How can a binder grip a surface that mixes greasy side chains with exposed backbone groups and charges? It must cover the first while offering polar partners to the rest. This is the problem posed by a site on a DUF6197 family protein from Streptomyces.

Target sequence: MNHTPQVLRDAASLINEHGLYTGEQFVGPDGSYDLVAAIYQAGARILPGAFRTDAAAAIAFIKGCKRAMDAIRAFYTTLQAAYPEAHDDDEVIDTVSVWAEKGDWGPDQQPPTTSEIIGRLLRAAEALETQDSTTLAA

Starting minibinder, 77 residues: SIEEILEKIKEIVEDGSEDAEDQVEKLVASIKKKADSTEEYDELLEEAIDYLLENISEEDKEKAIKAFNKLQNILLD

The predicted pose of the binder on its target:
Amino acid sequence: MNHTPQVLRDAASLINEHGLYTGEQFVGPDGSYDLVAAIYQAGARILPGAFRTDAAAAIAFIKGCKRAMDAIRAFYTTLQAAYPEAHDDDEVIDTVSVWAEKGDWGPDQQPPTTSEIIGRLLRAAEALETQDSTTLAA
Amino acid sequence: SIEEILEKIKEIVEDGSEDAEDQVEKLVASIKKKADSTEEYDELLEEAIDYLLENISEEDKEKAIKAFNKLQNILLD
């Protein structure tokens, strides 16, 4: 069963409810979520305290969660044209986090708004469902 | 109660077994027996993994995360 579209939609809902965080670690002092943390919680259903205090442990949780990592990779594919090629999951995670903070790579970087991030999550989810429907029909 | 479940989880962790995967499996099984809802299950699981990671060596932390991820992927599949 492909959970990725629903994980992306749930991540959009989490960011909409709690706000976007782009500072150090993965969760802000006001309870707002880094984009990657929102996708993780959407996939894993929990958010370990390491997301506030231990970035290395948080990354280990993310990389080993199939639901979260599949959704992060799917979101990453919408960014590929604007970023250097990622060669492993660490670079995929980093690309998604940096994009959420600074926007498209290049000389004219503009941070996305929270609404733009939510919209991209929802469009990525819709594109995957359209793709899956076409594949199944074939 | 949640407090009673957490105390049992603490006892399992403090047993000092070097088998972190077995410890994580016991924690998950204990939570499944006690939780009355999906929301309570998720809350207890989050608290349990946080407690475990705060009370083991850095060497064992990576093993515990790997075991947790393996179990969670199976349960969420």

Every structure and every effect on binding here is computed rather than measured. Residues belong to the binder unless marked as the target's. Each mutant is built on and compared with the running best, initially the starting design.

## Mutant 1

Would you be able to tell me whether F68Y/Q72L damages the interface?

Yes, predicted binding suffers. On helix 4, Y68 still rests against target I46 and F61. L72 touches target A44 and C65 but cannot make glutamine's hydrogen bond to the A44 backbone. E46 also loses its bond to target L47. The lost bonds may be the cost, though neither edit is isolated.

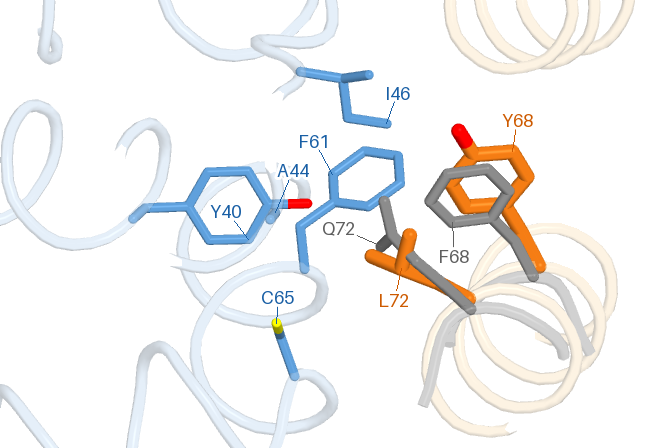
F68Y/Q72L near target A44, I46 and F61, with old side chains gray, new ones orange and target residues blue. Only one of the repeated predictions is pictured each time, with dashes for its possible hydrogen bonds; only those that persist from model to model count as bonds in the text.

## Mutant 2

Can you tell me if I49A compromises binding?

Yes, modelled binding weakens. This helix 3 position still meets target P48 and F61, but alanine probably fills the space less well. D50 also slips off target P48, and Q72 switches its hydrogen bond from target A44 to target Y40.

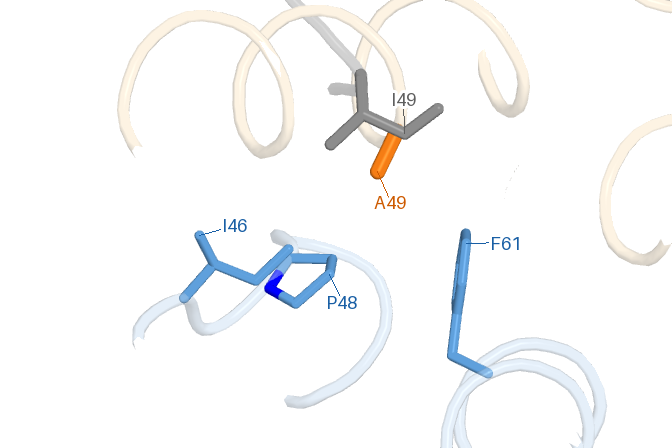
I49A beside target I46, P48 and F61.

## Mutant 3

Does Q72I confer improved recognition of the target?

No, predicted recognition worsens. Isoleucine lies against target A44 and I46 but gives up the backbone hydrogen bond, suggesting that extra nonpolar contact cannot repay that loss.

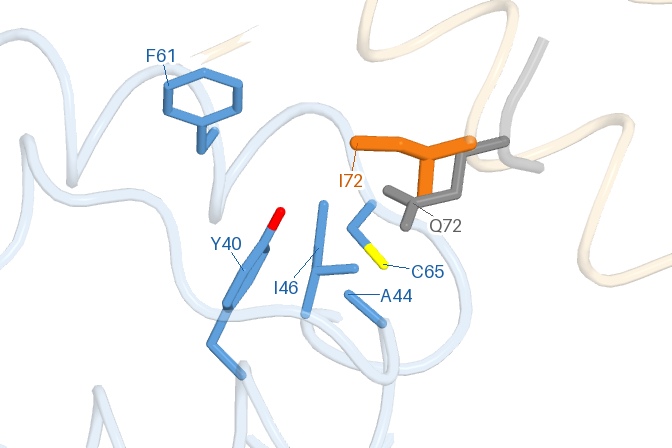
Q72I beside target A44 and I46.

## Mutant 4

Would you say E40Q/D50N damages the interface?

No, it is predicted to benefit binding, and both edits enter the running best. Each turns a helix 3 acid into a neutral amide. Position 40 has no lasting target contact either way, while N50, like aspartate, touches target P48 and hydrogen-bonds to the target G49 backbone. These contacts do not explain the gain.

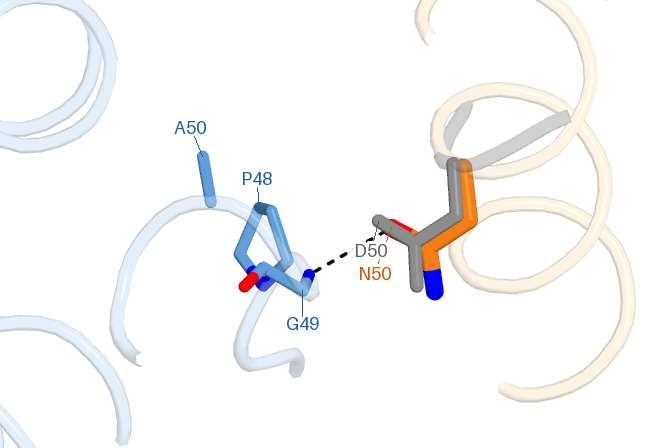
D50N beside target P48 and G49.

## Mutant 5

Can you tell me if E46W/I65L/N69E/N73S compromises binding?

Yes, predicted binding is severely compromised. E46, N69 and N73 ordinarily hydrogen-bond to the target backbone, while I65 sits against target A57, A60 and F61. The mutant cannot be placed reliably, so its contacts are unknown.

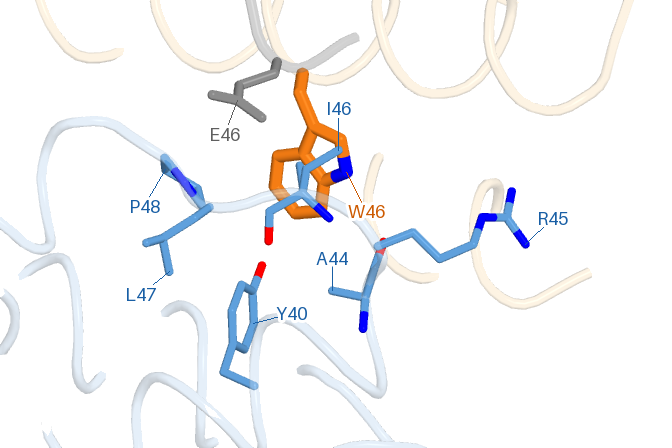
E46W laid onto the earlier pose, near target I46 and L47.

## Mutant 6

Does N50S/Q72V improve recognition?

No, modelled recognition falls sharply. S50 only grazes target I46, and V72 has no stable partner. Their bonds to target G49 and A44 vanish, as does E46's hold on target L47. Both replacements may be too short, and valine's side chain cannot hydrogen-bond.

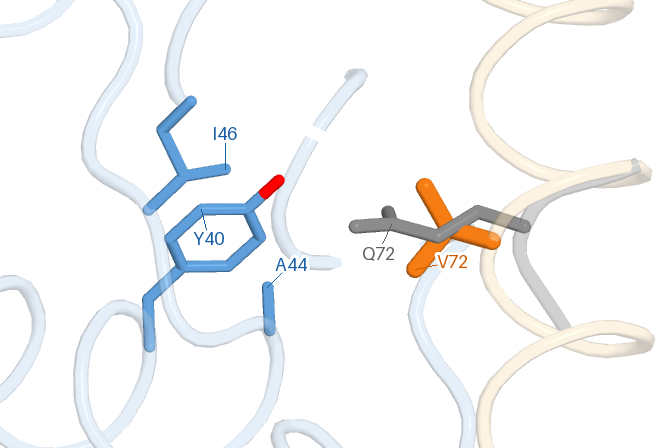
Q72V with target Y40, A44 and I46.

## Mutant 7

Would you expect N50Y/L53M to damage the interface?

Yes, predicted binding suffers greatly. Y50 merely brushes target G49, losing asparagine's bond and packing, while M53 abandons leucine's contact with target F61. Q72's backbone bond goes too. Helix 3 may seat poorly with these shapes.

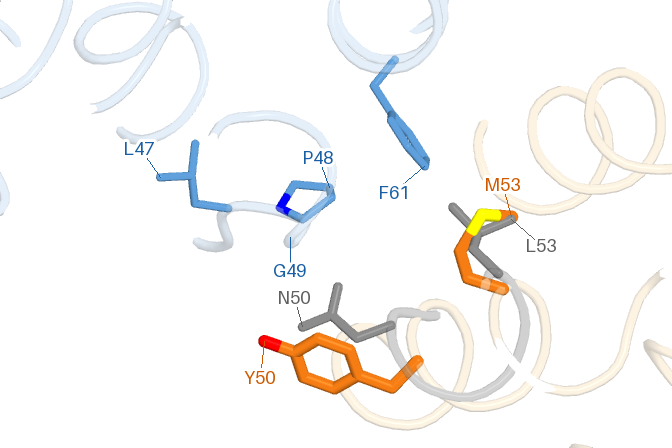
N50Y/L53M with target P48, G49 and F61.

## Mutant 8

Can you tell me if L45A/E46I/N73K/L76F compromises binding?

Yes, computed binding is far weaker. L45 only skims target I46 to begin with, but E46 bonds to target L47, N73 to target G64 and K66, and L76 leans on target A44 and R67. No dependable arrangement emerges to show which edit matters.

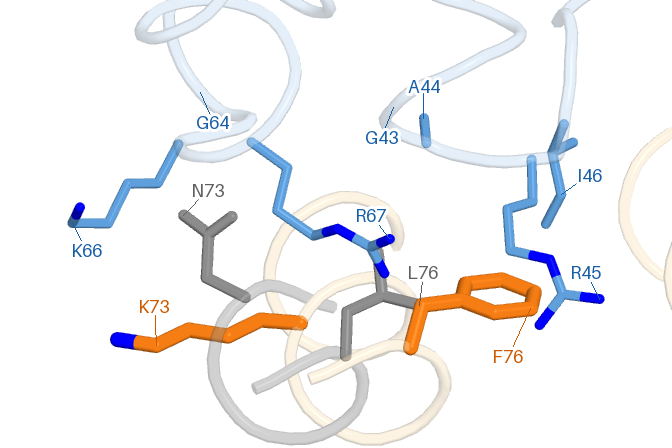
L76F and N73K with target A44, G64, K66 and R67.

## Mutant 9

Does E46K/I65R/F68L/L76M confer better recognition?

No, predicted recognition is much worse. The binder's placement is uncertain, but the edits reverse a charge beside target L47, put another where I65 covers a nonpolar patch, and remove the ring against target I46 and F61. Any of these, or L76M, could contribute.

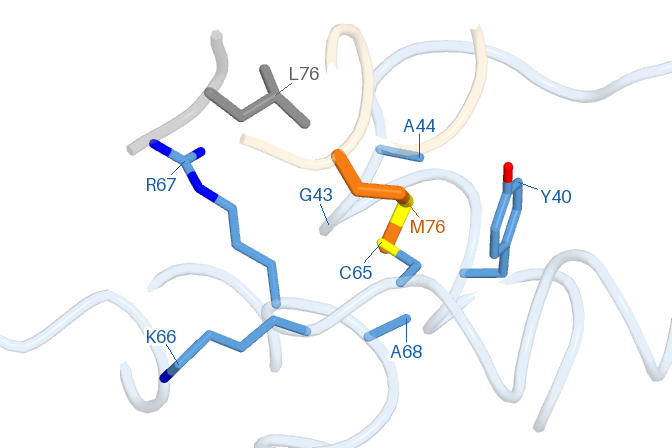
L76M laid onto the earlier pose, near target A44 and R67.

## Mutant 10

Could you say whether E46A/F68Y/Q72L/L76Y damages the interface?

Yes, modelled binding suffers heavily. The binder shifts: A46 meets target R45 instead of target I46 and L47, Y68 leaves target F61 for target A44, L72 loses its hydrogen bond, and Y76 lies against target H3 and R67. I49 and L53 also leave target F61, and the new contacts apparently cannot compensate.

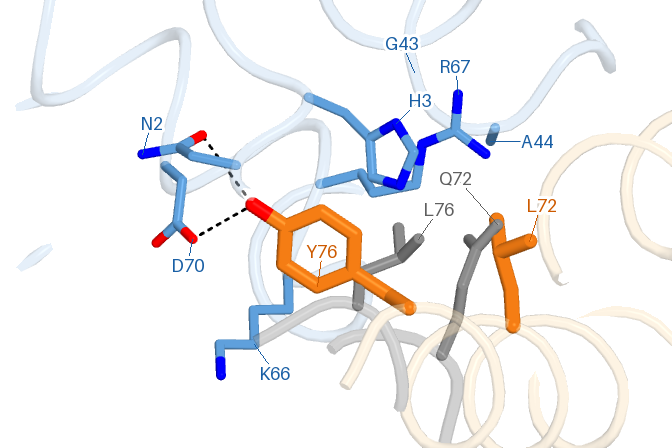
L76Y and Q72L near target H3, A44 and R67, with the old binder laid onto the new pose.

## Mutant 11

Can you tell me if L53P/I65L compromises binding?

Yes, predicted binding drops steeply. Both original residues touch target F61, and the mutant finds no convincing placement. Proline may disrupt helix 3, though leucine's different branching could also matter.

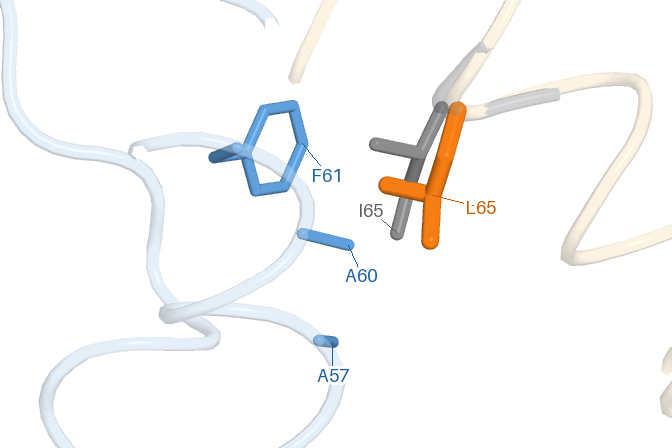
I65L with target A57, A60 and F61.

## Mutant 12

Does E46Q improve recognition?

No, computed recognition worsens. Glutamine keeps glutamate's packing against target I46 and L47 and its bond to the latter's backbone. A charge disappears, but the contacts leave the decline unexplained.

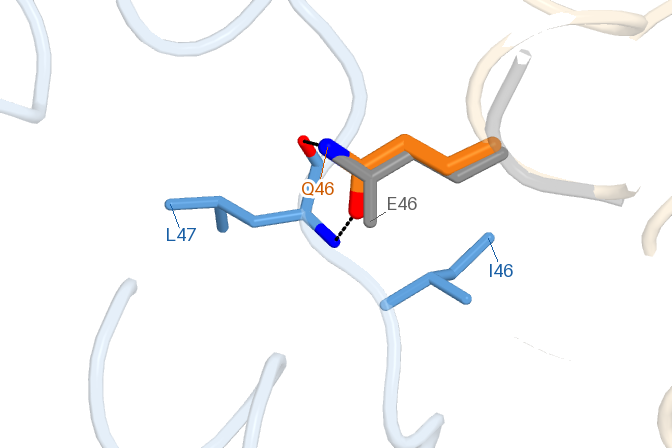
E46Q beside target I46 and L47.

## Mutant 13

Would you say L53F/N69F/Q72Y/N73W damages the interface?

Yes, binding is expected to suffer badly. Rings replace the leucine on target F61 and the helix 4 amides that bond to the backbone of target A60, A44, G64 and K66. Crowding and lost bonds are plausible causes, but there is no trustworthy complex to inspect.

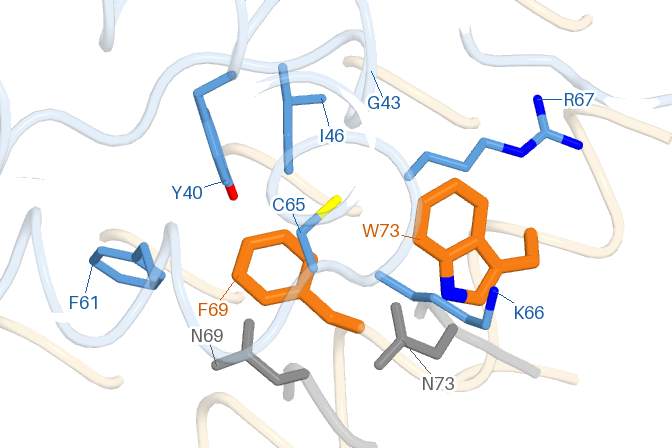
N69F and N73W with target F61, C65 and K66.

## Mutant 14

Can you tell me if D19S compromises binding?

It doesn't; predicted binding strengthens, and S19 joins the running best. Neither residue at this loop position steadily touches the target. An effect on loop shape or overall charge is possible, but contacts offer no explanation.

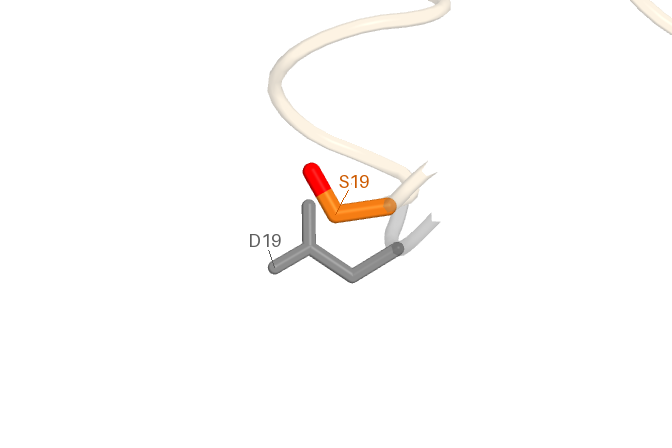
D19S, with no target residue near enough to draw.

## Mutant 15

Does E7K/S30T/E46Q/Q72H confer improved recognition?

Yes, predicted recognition improves, and all four edits carry forward. Positions 7 and 30, on helices 1 and 2, remain without steady target contacts. Q46 preserves the contacts with target I46 and L47, and H72 keeps the backbone bond to target A44. Since E46Q alone fares worse, the gain probably comes from the other edits or their combination.

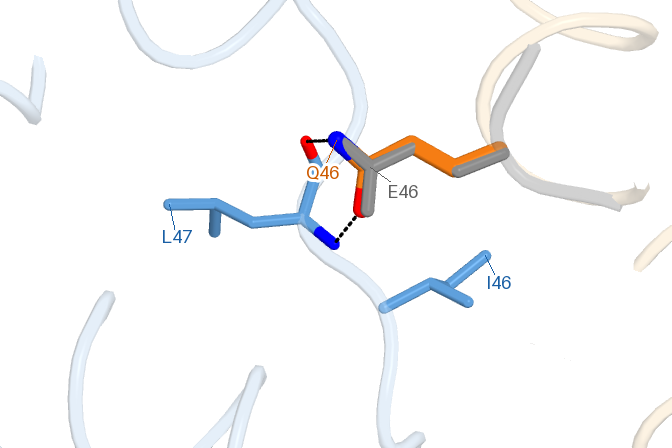
E46Q next to target I46 and L47.

## Mutant 16

Would you expect Q46R/K61R/F68W/L76E to damage the interface?

Yes, modelled binding is far poorer. R61 keeps the salt bridge to target D54, and W68 still meets target I46 and F61. However, R46 loses its bond to target L47, and E76 trades leucine's packing for salt bridges with target R45 and R67. The added charge pairs seem unable to offset the other changes.

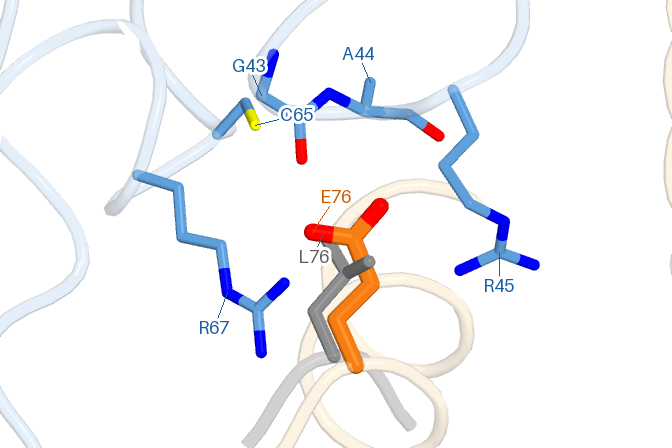
L76E with target A44, R45 and R67.

## What the target wants

The overall best is mutant 15, which carries E7K/D19S/S30T/E40Q/E46Q/D50N/Q72H and is predicted to bind far better than the start.

Final sequence: SIEEILKKIKEIVEDGSESAEDQVEKLVATIKKKADSTEQYDELLQEAINYLLENISEEDKEKAIKAFNKLHNILLD

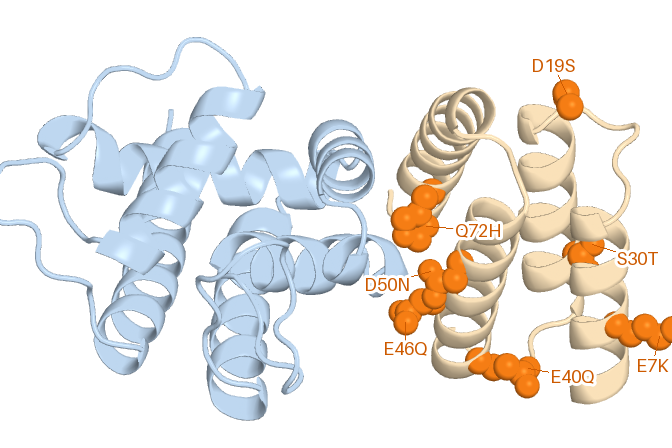
The final complex, with the target pale blue, the binder pale orange and side chains that differ from the start as orange spheres.

The predictions favor a nonpolar core of I49, L53, I65 and F68 around target F61, with L76 against target A44, R45 and R67. Around it, polar side chains bond to the target's backbone: Q46 to target L47, N50 to target G49, N69 to target A60, H72 to target A44, and N73 to target G64 and K66. Glutamate also serves at position 46, as does glutamine at 72. D42 and K61 form salt bridges with target R45 and D54, respectively.

The predicted gains all preserve this network while removing an acid outside the interface, although only D19S isolates such an edit. The predictions argue against shrinking I49 or making position 72 aliphatic. Less certainly, because the edits come in groups, they also discourage proline in helix 3, charges in place of the nonpolar contacts, and bulky nonpolar side chains where polar ones reach the target's backbone.